# Changing a nanobody against a uracil-DNA glycosylase-like protein

The target is a uracil-DNA glycosylase-like domain-containing protein from Cystobacterineae, possibly just one domain of it.

Target sequence: MVAEVRPRMIIALGPVAAQAFLGVGFRMHLSRGQLLDTRWAEGWMATFDPEAVLRLPEGRARAEARIHFEADLRSAAAWLRQRLTGEARARRVEGP

Starting nanobody, numbered sequentially along the chain: EVQLVESGGGLVQAGGSLRLSCVASGIDINLSYIAWYRQPPGNERDWVATISSRGPDYADSVKGRFTVSRDNAKNTLYLQMNSLEPEDTATYYCWDFAQHIWGQGTLVTVSS

Predicted starting complex, target first:
Amino acid sequence: MVAEVRPRMIIALGPVAAQAFLGVGFRMHLSRGQLLDTRWAEGWMATFDPEAVLRLPEGRARAEARIHFEADLRSAAAWLRQRLTGEARARRVEGP
Amino acid sequence: EVQLVESGGGLVQAGGSLRLSCVASGIDINLSYIAWYRQPPGNERDWVATISSRGPDYADSVKGRFTVSRDNAKNTLYLQMNSLEPEDTATYYCWDFAQHIWGQGTLVTVSS
Repeated sequence: MVAEVRPRMIIALGPVAAQAFLGVGFRMHLSRGQLLDTRWAEGWMATFDPEAVLRLPEGRARAEARIHFEADLRSAAAWLRQRLTGEARARRVEGP
Repeated sequence: EVQLVESGGGLVQAGGSLRLSCVASGIDINLSYIAWYRQPPGNERDWVATISSRGPDYADSVKGRFTVSRDNAKNTLYLQMNSLEPEDTATYYCWDFAQHIWGQGTLVTVSS
């Protein structure tokens, strides 16, 4: 229960986790890596389950999935840094 | 609502060929990693082949004999199986990595 706490970011790992937030209509291949403003977090993103990536047979599919997973995490981190920097800058402007 | 439906299985003589189909709905196969697996009678599922945007990969046991391809207009993945051997006898499944969804399978029997 997080009724009084809304994290800045939630990253859902895998389709099951993402569907717990967005429902059975969620499609990883369409929405992976996209930042959404949701009632649970300003920055909500789904990406692959890292354990599932490691279970793919070695080859092009695993390599591609890993690249996308890492890019999604980098995108999430960049978004969070930009949000935190913007908030720090706003606090300085609102000084006396 | 994501569904994968395999078809094209049947009885075939050793040395013969067969083409399996996996029709997808609820996903776009261009944007997905879809694989073929097979389960020989009394055994666990074994990986056969995977296709992604970078092309296919094959298990060593099928290289040179099996080819995956896709028809984007029909949202369908194919497995062309040539030079079939009795050891290829199995139920063949397609599987979508992104949604973790399996098809129901299609039985291939290779007689000697």

Every structure and outcome here is a computed prediction, and no affinity has been measured.

1. Binder S53 in CDR2 hydrogen-bonds to target E64, while Q99 in CDR3 lies against target R27 and bonds to the backbone of F26 and M28. Is S53E/Q99E predicted to harm binding? No, it helps, and this mutant becomes the incumbent, the design to beat. E53 reaches target H68, though it sits near the like-charged E64. E99 bonds to the target's M28 and H29 backbone and the H29 side chain. Either new link to a histidine could explain the gain.

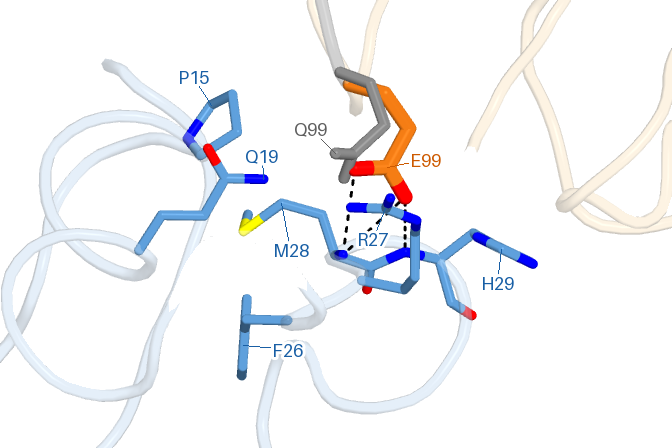
Q99E beside target R27, M28 and H29, with the old side chain gray, the new one orange and target residues blue. The close-ups each come from a single predicted structure, whose polar contacts are dashed; the text follows the consensus of the predictions, so the two can differ.

2. In CDR1, G26 grazes target H29, and Y33 rests on target E64 and A65 while bonding to H68. Would you expect G26K/Y33R to bind more tightly or more loosely than the incumbent? Far more loosely, by prediction, with no reliable bound arrangement. A flexible, charged arginine may be a poor substitute for a ring against this helix, though losing the glycine could also matter.

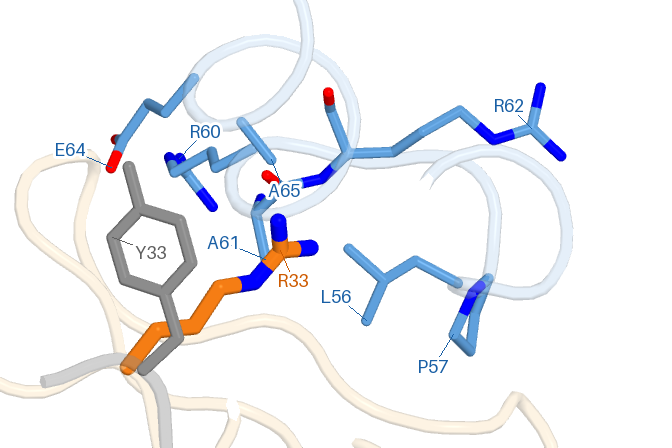
Y33R near target A61, E64 and A65, with the mutant laid onto the incumbent's pose.

3. Binder D57 in CDR2 lies against target G59 and R60, bonding to the R60 backbone and pairing with its charge. Imagine changing it along with the helix-facing Y33, in Y33G/D57F. How would affinity compare? It is predicted to be much lower, and the model cannot place the binder with confidence. Glycine removes the ring and phenylalanine cannot form a salt bridge, so either loss might be responsible.

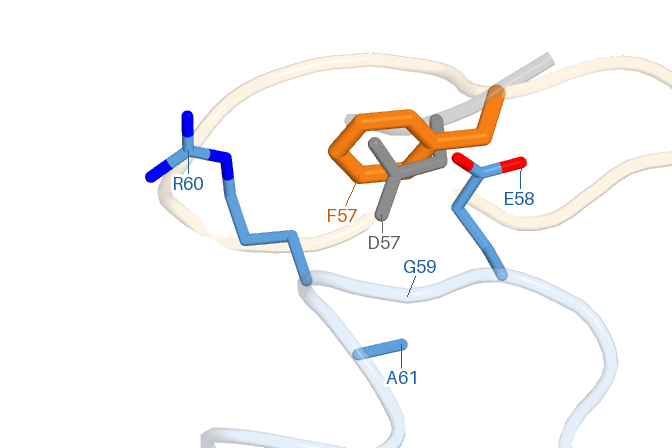
D57F beside target G59, R60 and A61.

4. Binder D28 in CDR1 only brushes target H29, whereas E53 contacts target E64 and H68. Suppose I claim that D28S/E53H beats the incumbent. Do you agree? The prediction disagrees: they are about equal, so the incumbent stays. S28 remains peripheral. H53 bonds to E64 but not H68, and binder R54 gains a salt bridge to E64, perhaps making an even trade.

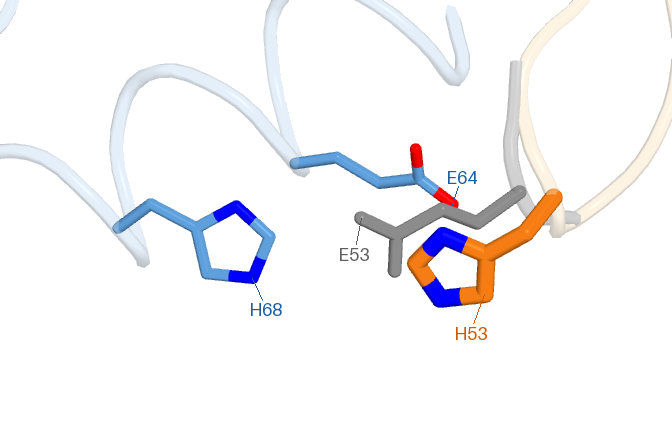
E53H with target E64 and H68.

5. S52 in CDR2 touches target A61 and bonds to E64, and H100 in CDR3 leans on target P15. Which word fits S52I/H100D, stronger or weaker? Weaker, the model says. I52 presses against target R60, A61 and E64 but has no hydroxyl to bond with, and binder R54 loses its backbone bonds to that helix. D100 exchanges P15 for a salt bridge with target R55, which apparently does not cover the losses.

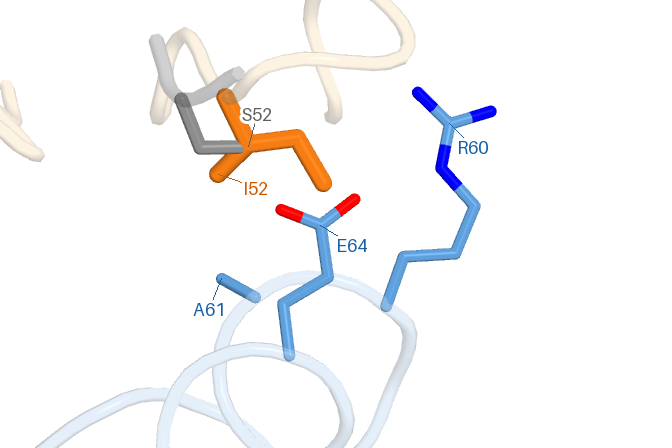
S52I against target R60, A61 and E64.

6. Binder Y33 bonds to target H68, and S52 to target E64. Is Y33F/S52T deleterious? No, it is predicted to be neutral, and it is not kept. F33 still covers E64 and A65, and T52 preserves the bond to E64. Neither binder F33 nor E53 now bonds to H68, which suggests that this histidine is a dispensable partner.

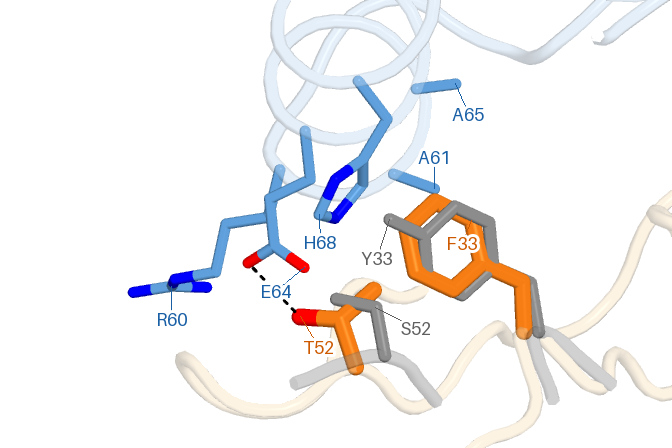
Y33F and S52T near target A61, E64, A65 and H68.

7. F97 in CDR3 nestles among target F48, A52, V53, L56 and A65, while D57 pairs with target R60. Can you tell me whether D57Q/F97W holds more tightly or more loosely? More loosely, as modelled. Q57 bonds to the target backbone but gives up the salt bridge. W97 loses A52 and V53, and the binder's CDR1 contacts shift. The lost charge or an oversized ring could each be the cause.

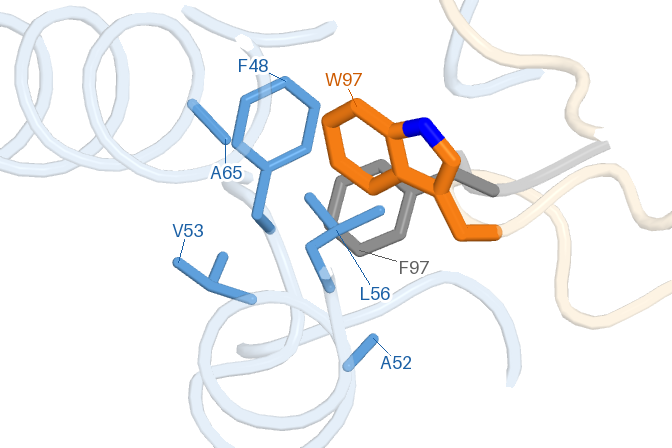
F97W among target F48, A52, V53, L56 and A65.

8. Binder R54 in CDR2 lies along target R60 and E64, bonding to them through backbone, and F97 fills the hydrophobic patch. Picture R54Q/F97M beside the incumbent: how do they compare? Predicted affinity is roughly unchanged, and the incumbent remains. Q54 keeps those bonds, which need no arginine side chain. M97 still meets target F48, A52, V53 and L56, so the patch seems not to require an aromatic ring.

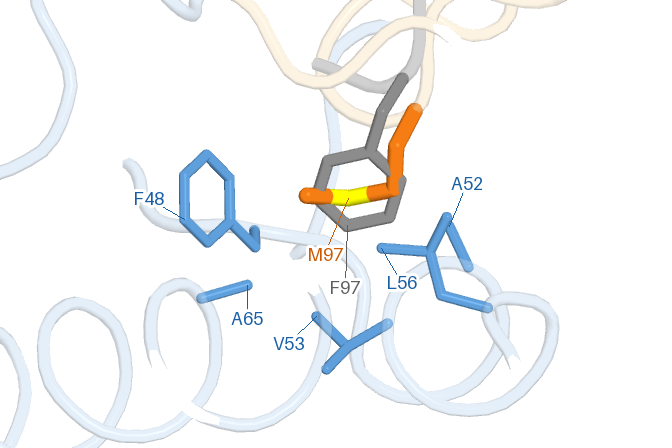
F97M among target F48, A52, V53, L56 and A65.

9. Binder E53 contacts target E64 and H68, and E99 bonds to target M28 and H29. Would you accept that E53H/E99V is the better binder? It is predicted to be far worse, with no trustworthy placement. Since H53 was tolerated in mutant 4, suspicion falls on V99, whose short, nonpolar side chain cannot take over glutamate's hydrogen bonds.

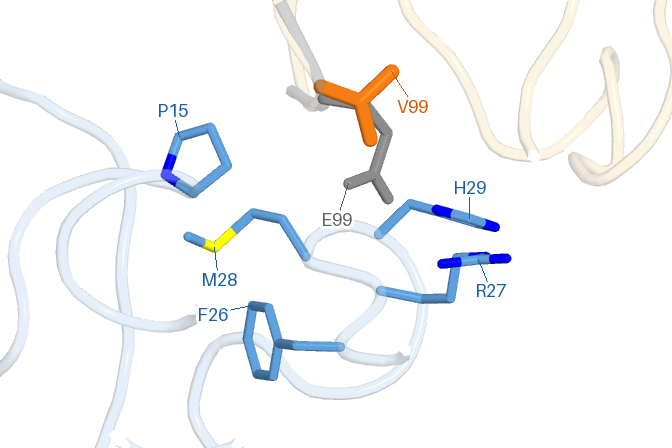
E99V near target R27, M28 and H29.

10. A98 in CDR3 lightly touches target P15, M28 and F48, next to E99 and its bonds to target M28 and H29. Is A98W/E99L stronger or weaker? Much weaker in the prediction, which finds no dependable complex. Leucine, like valine, removes the polar group at 99, although the bulk of tryptophan may cause trouble of its own.

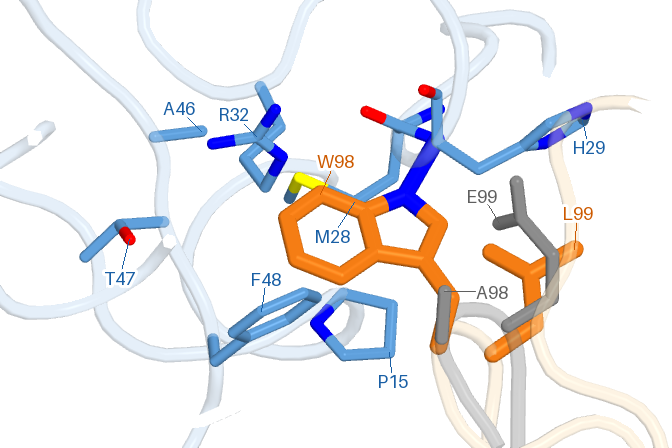
A98W and E99L near target P15, M28, H29 and F48.

11. Binder D28 skims target H29, and Y33 rests on target E64 and A65 with a bond to H68. Does D28G/Y33F hurt predicted binding? No, it improves it, and this mutant is the new incumbent. F33 now also reaches target F48 and A61, while G28 stays marginal. Binder N30 and D96 pick up target H29, whose side chain no longer bonds to E99. Glycine may let CDR1 settle around a better-seated ring, but neither change is tested alone.

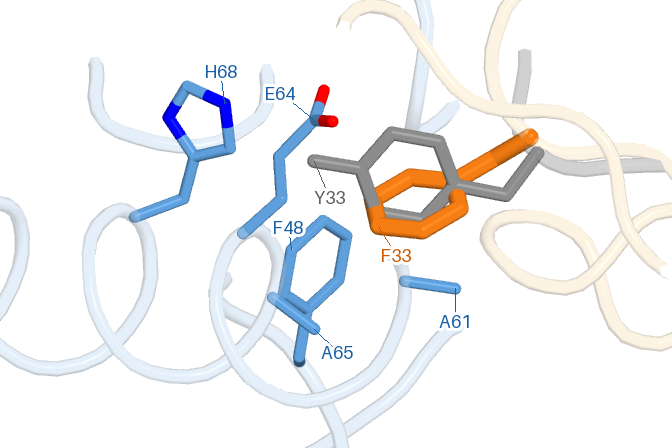
Y33F with target F48, A61, E64, A65 and H68.

12. Binder F97 occupies the patch around target F48 and L56, and A98 is in faint contact with target P15, M28, H29 and F48. Should F97L/A98L bind more tightly or more loosely? Neither: it is computed to bind about as well, and is set aside. L97 keeps only F48 and L56, but L98 settles against M28, H29 and F48, possibly making up the difference.

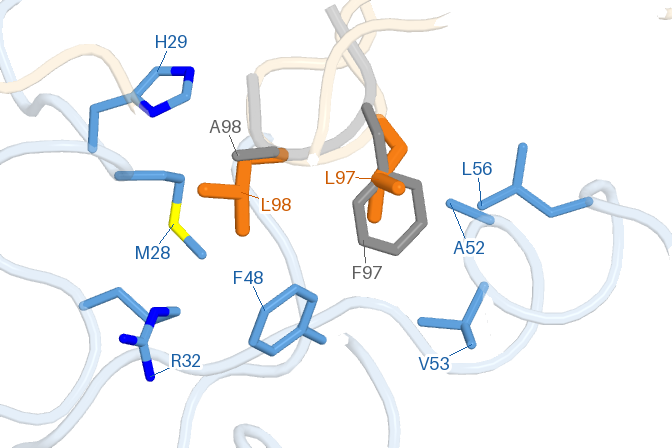
F97L and A98L near target M28, H29, F48 and L56.

13. Binder S52 bonds to target E64, and H100 sits on target P15. What would S52V/H100N do to affinity? It is predicted to lower it. V52 touches the helix without bonding to E64, binder R54 loses its backbone bond to target R60, and N100 hardly reaches P15. This echoes mutant 5, but again both positions change together.

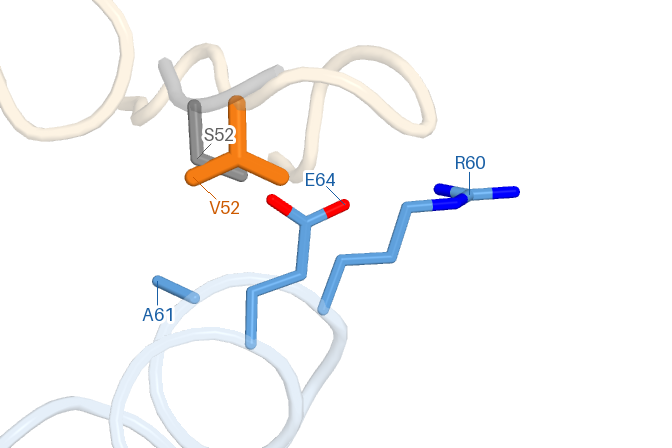
S52V against target R60, A61 and E64.

14. I29 in CDR1 makes no consistent contact with the target, while F97 sits in its hydrophobic patch. Say I call I29G/F97L an improvement: agree or disagree? Disagree, for the prediction is about level, and the incumbent holds. G29 just grazes target H29 and L30. L97 reaches target F48, A52, V53 and L56, again suggesting that a medium-sized nonpolar side chain suffices.

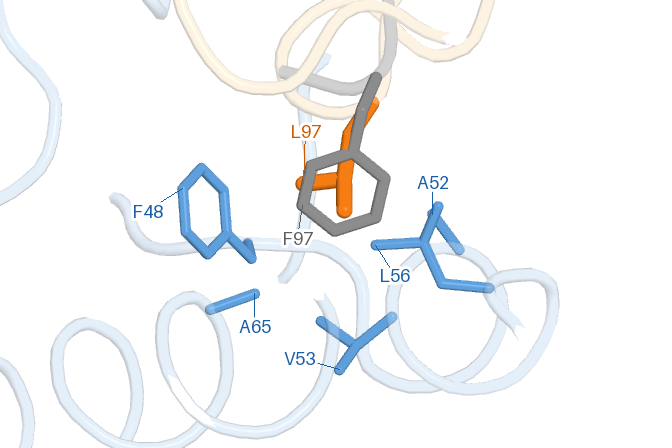
F97L among target F48, A52, V53, L56 and A65.

15. Binder S52 and E53 both bond to target E64, the latter through backbone. Stronger or weaker for S52V/E53P? Weaker, by prediction. V52 again lacks the bond, P53 makes no lasting contact, and binder R54 loses its backbone bond to E64. Proline has no amide hydrogen to donate, so both changes plausibly loosen CDR2 from the helix.

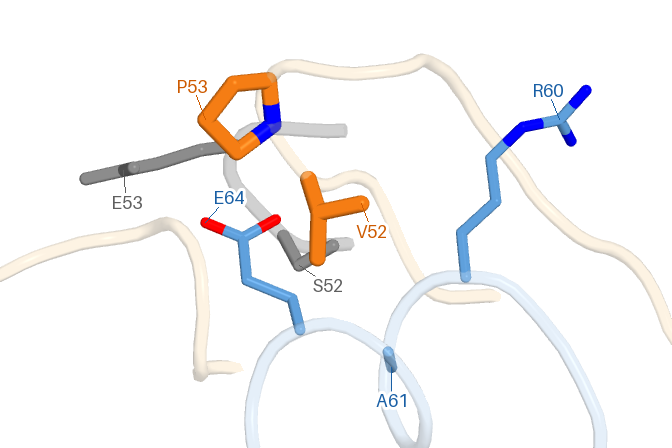
S52V and E53P near target R60, A61 and E64.

16. G55 in CDR2 is barely within reach of target R60, and H100 contacts target P15. Is G55L/H100Y detrimental? Yes, in the model it is. L55 lies against R60, but binder R54 loses its hold on that residue. Y100 keeps P15 and adds target A52, so its contacts do not explain the drop. The CDR2 turn may need glycine's flexibility.

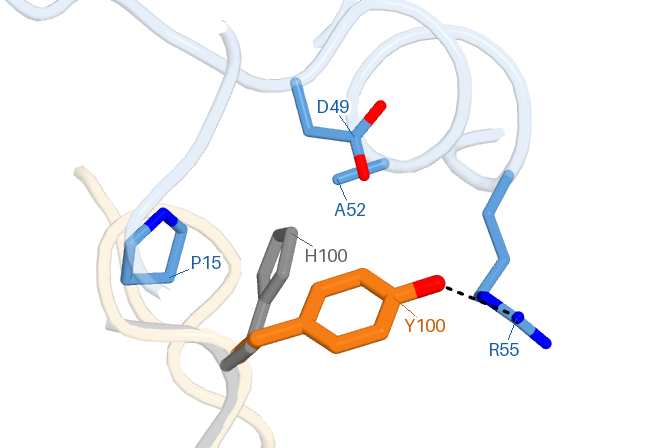
H100Y near target P15, A52 and R55.

The best design is mutant 11, which carries D28G/Y33F/S53E/Q99E. It has a confidently modelled interface and is predicted to bind far better than the start.

Final sequence: EVQLVESGGGLVQAGGSLRLSCVASGIGINLSFIAWYRQPPGNERDWVATISERGPDYADSVKGRFTVSRDNAKNTLYLQMNSLEPEDTATYYCWDFAEHIWGQGTLVTVSS

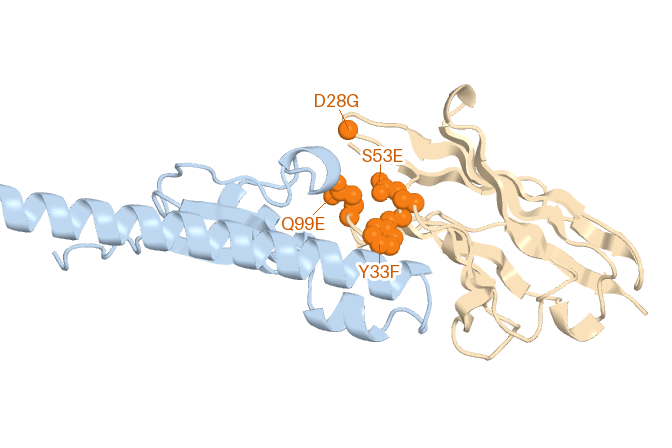
The final complex, with the target pale blue, the binder pale orange and the changed side chains as orange spheres.

So what does this target want? Along its helix from R60 to A65, the predictions favor an aromatic ring at binder position 33, serine or threonine at 52 to bond with target E64, and aspartate at 57 to pair with target R60. Its patch of F48, A52, V53 and L56 accepts phenylalanine, methionine or leucine at binder 97. Its stretch from R27 to H29 suits a hydrogen-bonding side chain at binder 99, with glutamate the one carried forward. Keeping binder G55 and H100 looks prudent, and the best design has glycine at 28, while 29, 53, 54 and 98 allow some variety.

The predictions disfavor mutants with arginine or glycine at binder 33, nonpolar side chains at 52 or 99, proline at 53, no acid at 57, or tryptophan at 97 or 98. Because the changes always come in pairs, each of these preferences is an inference.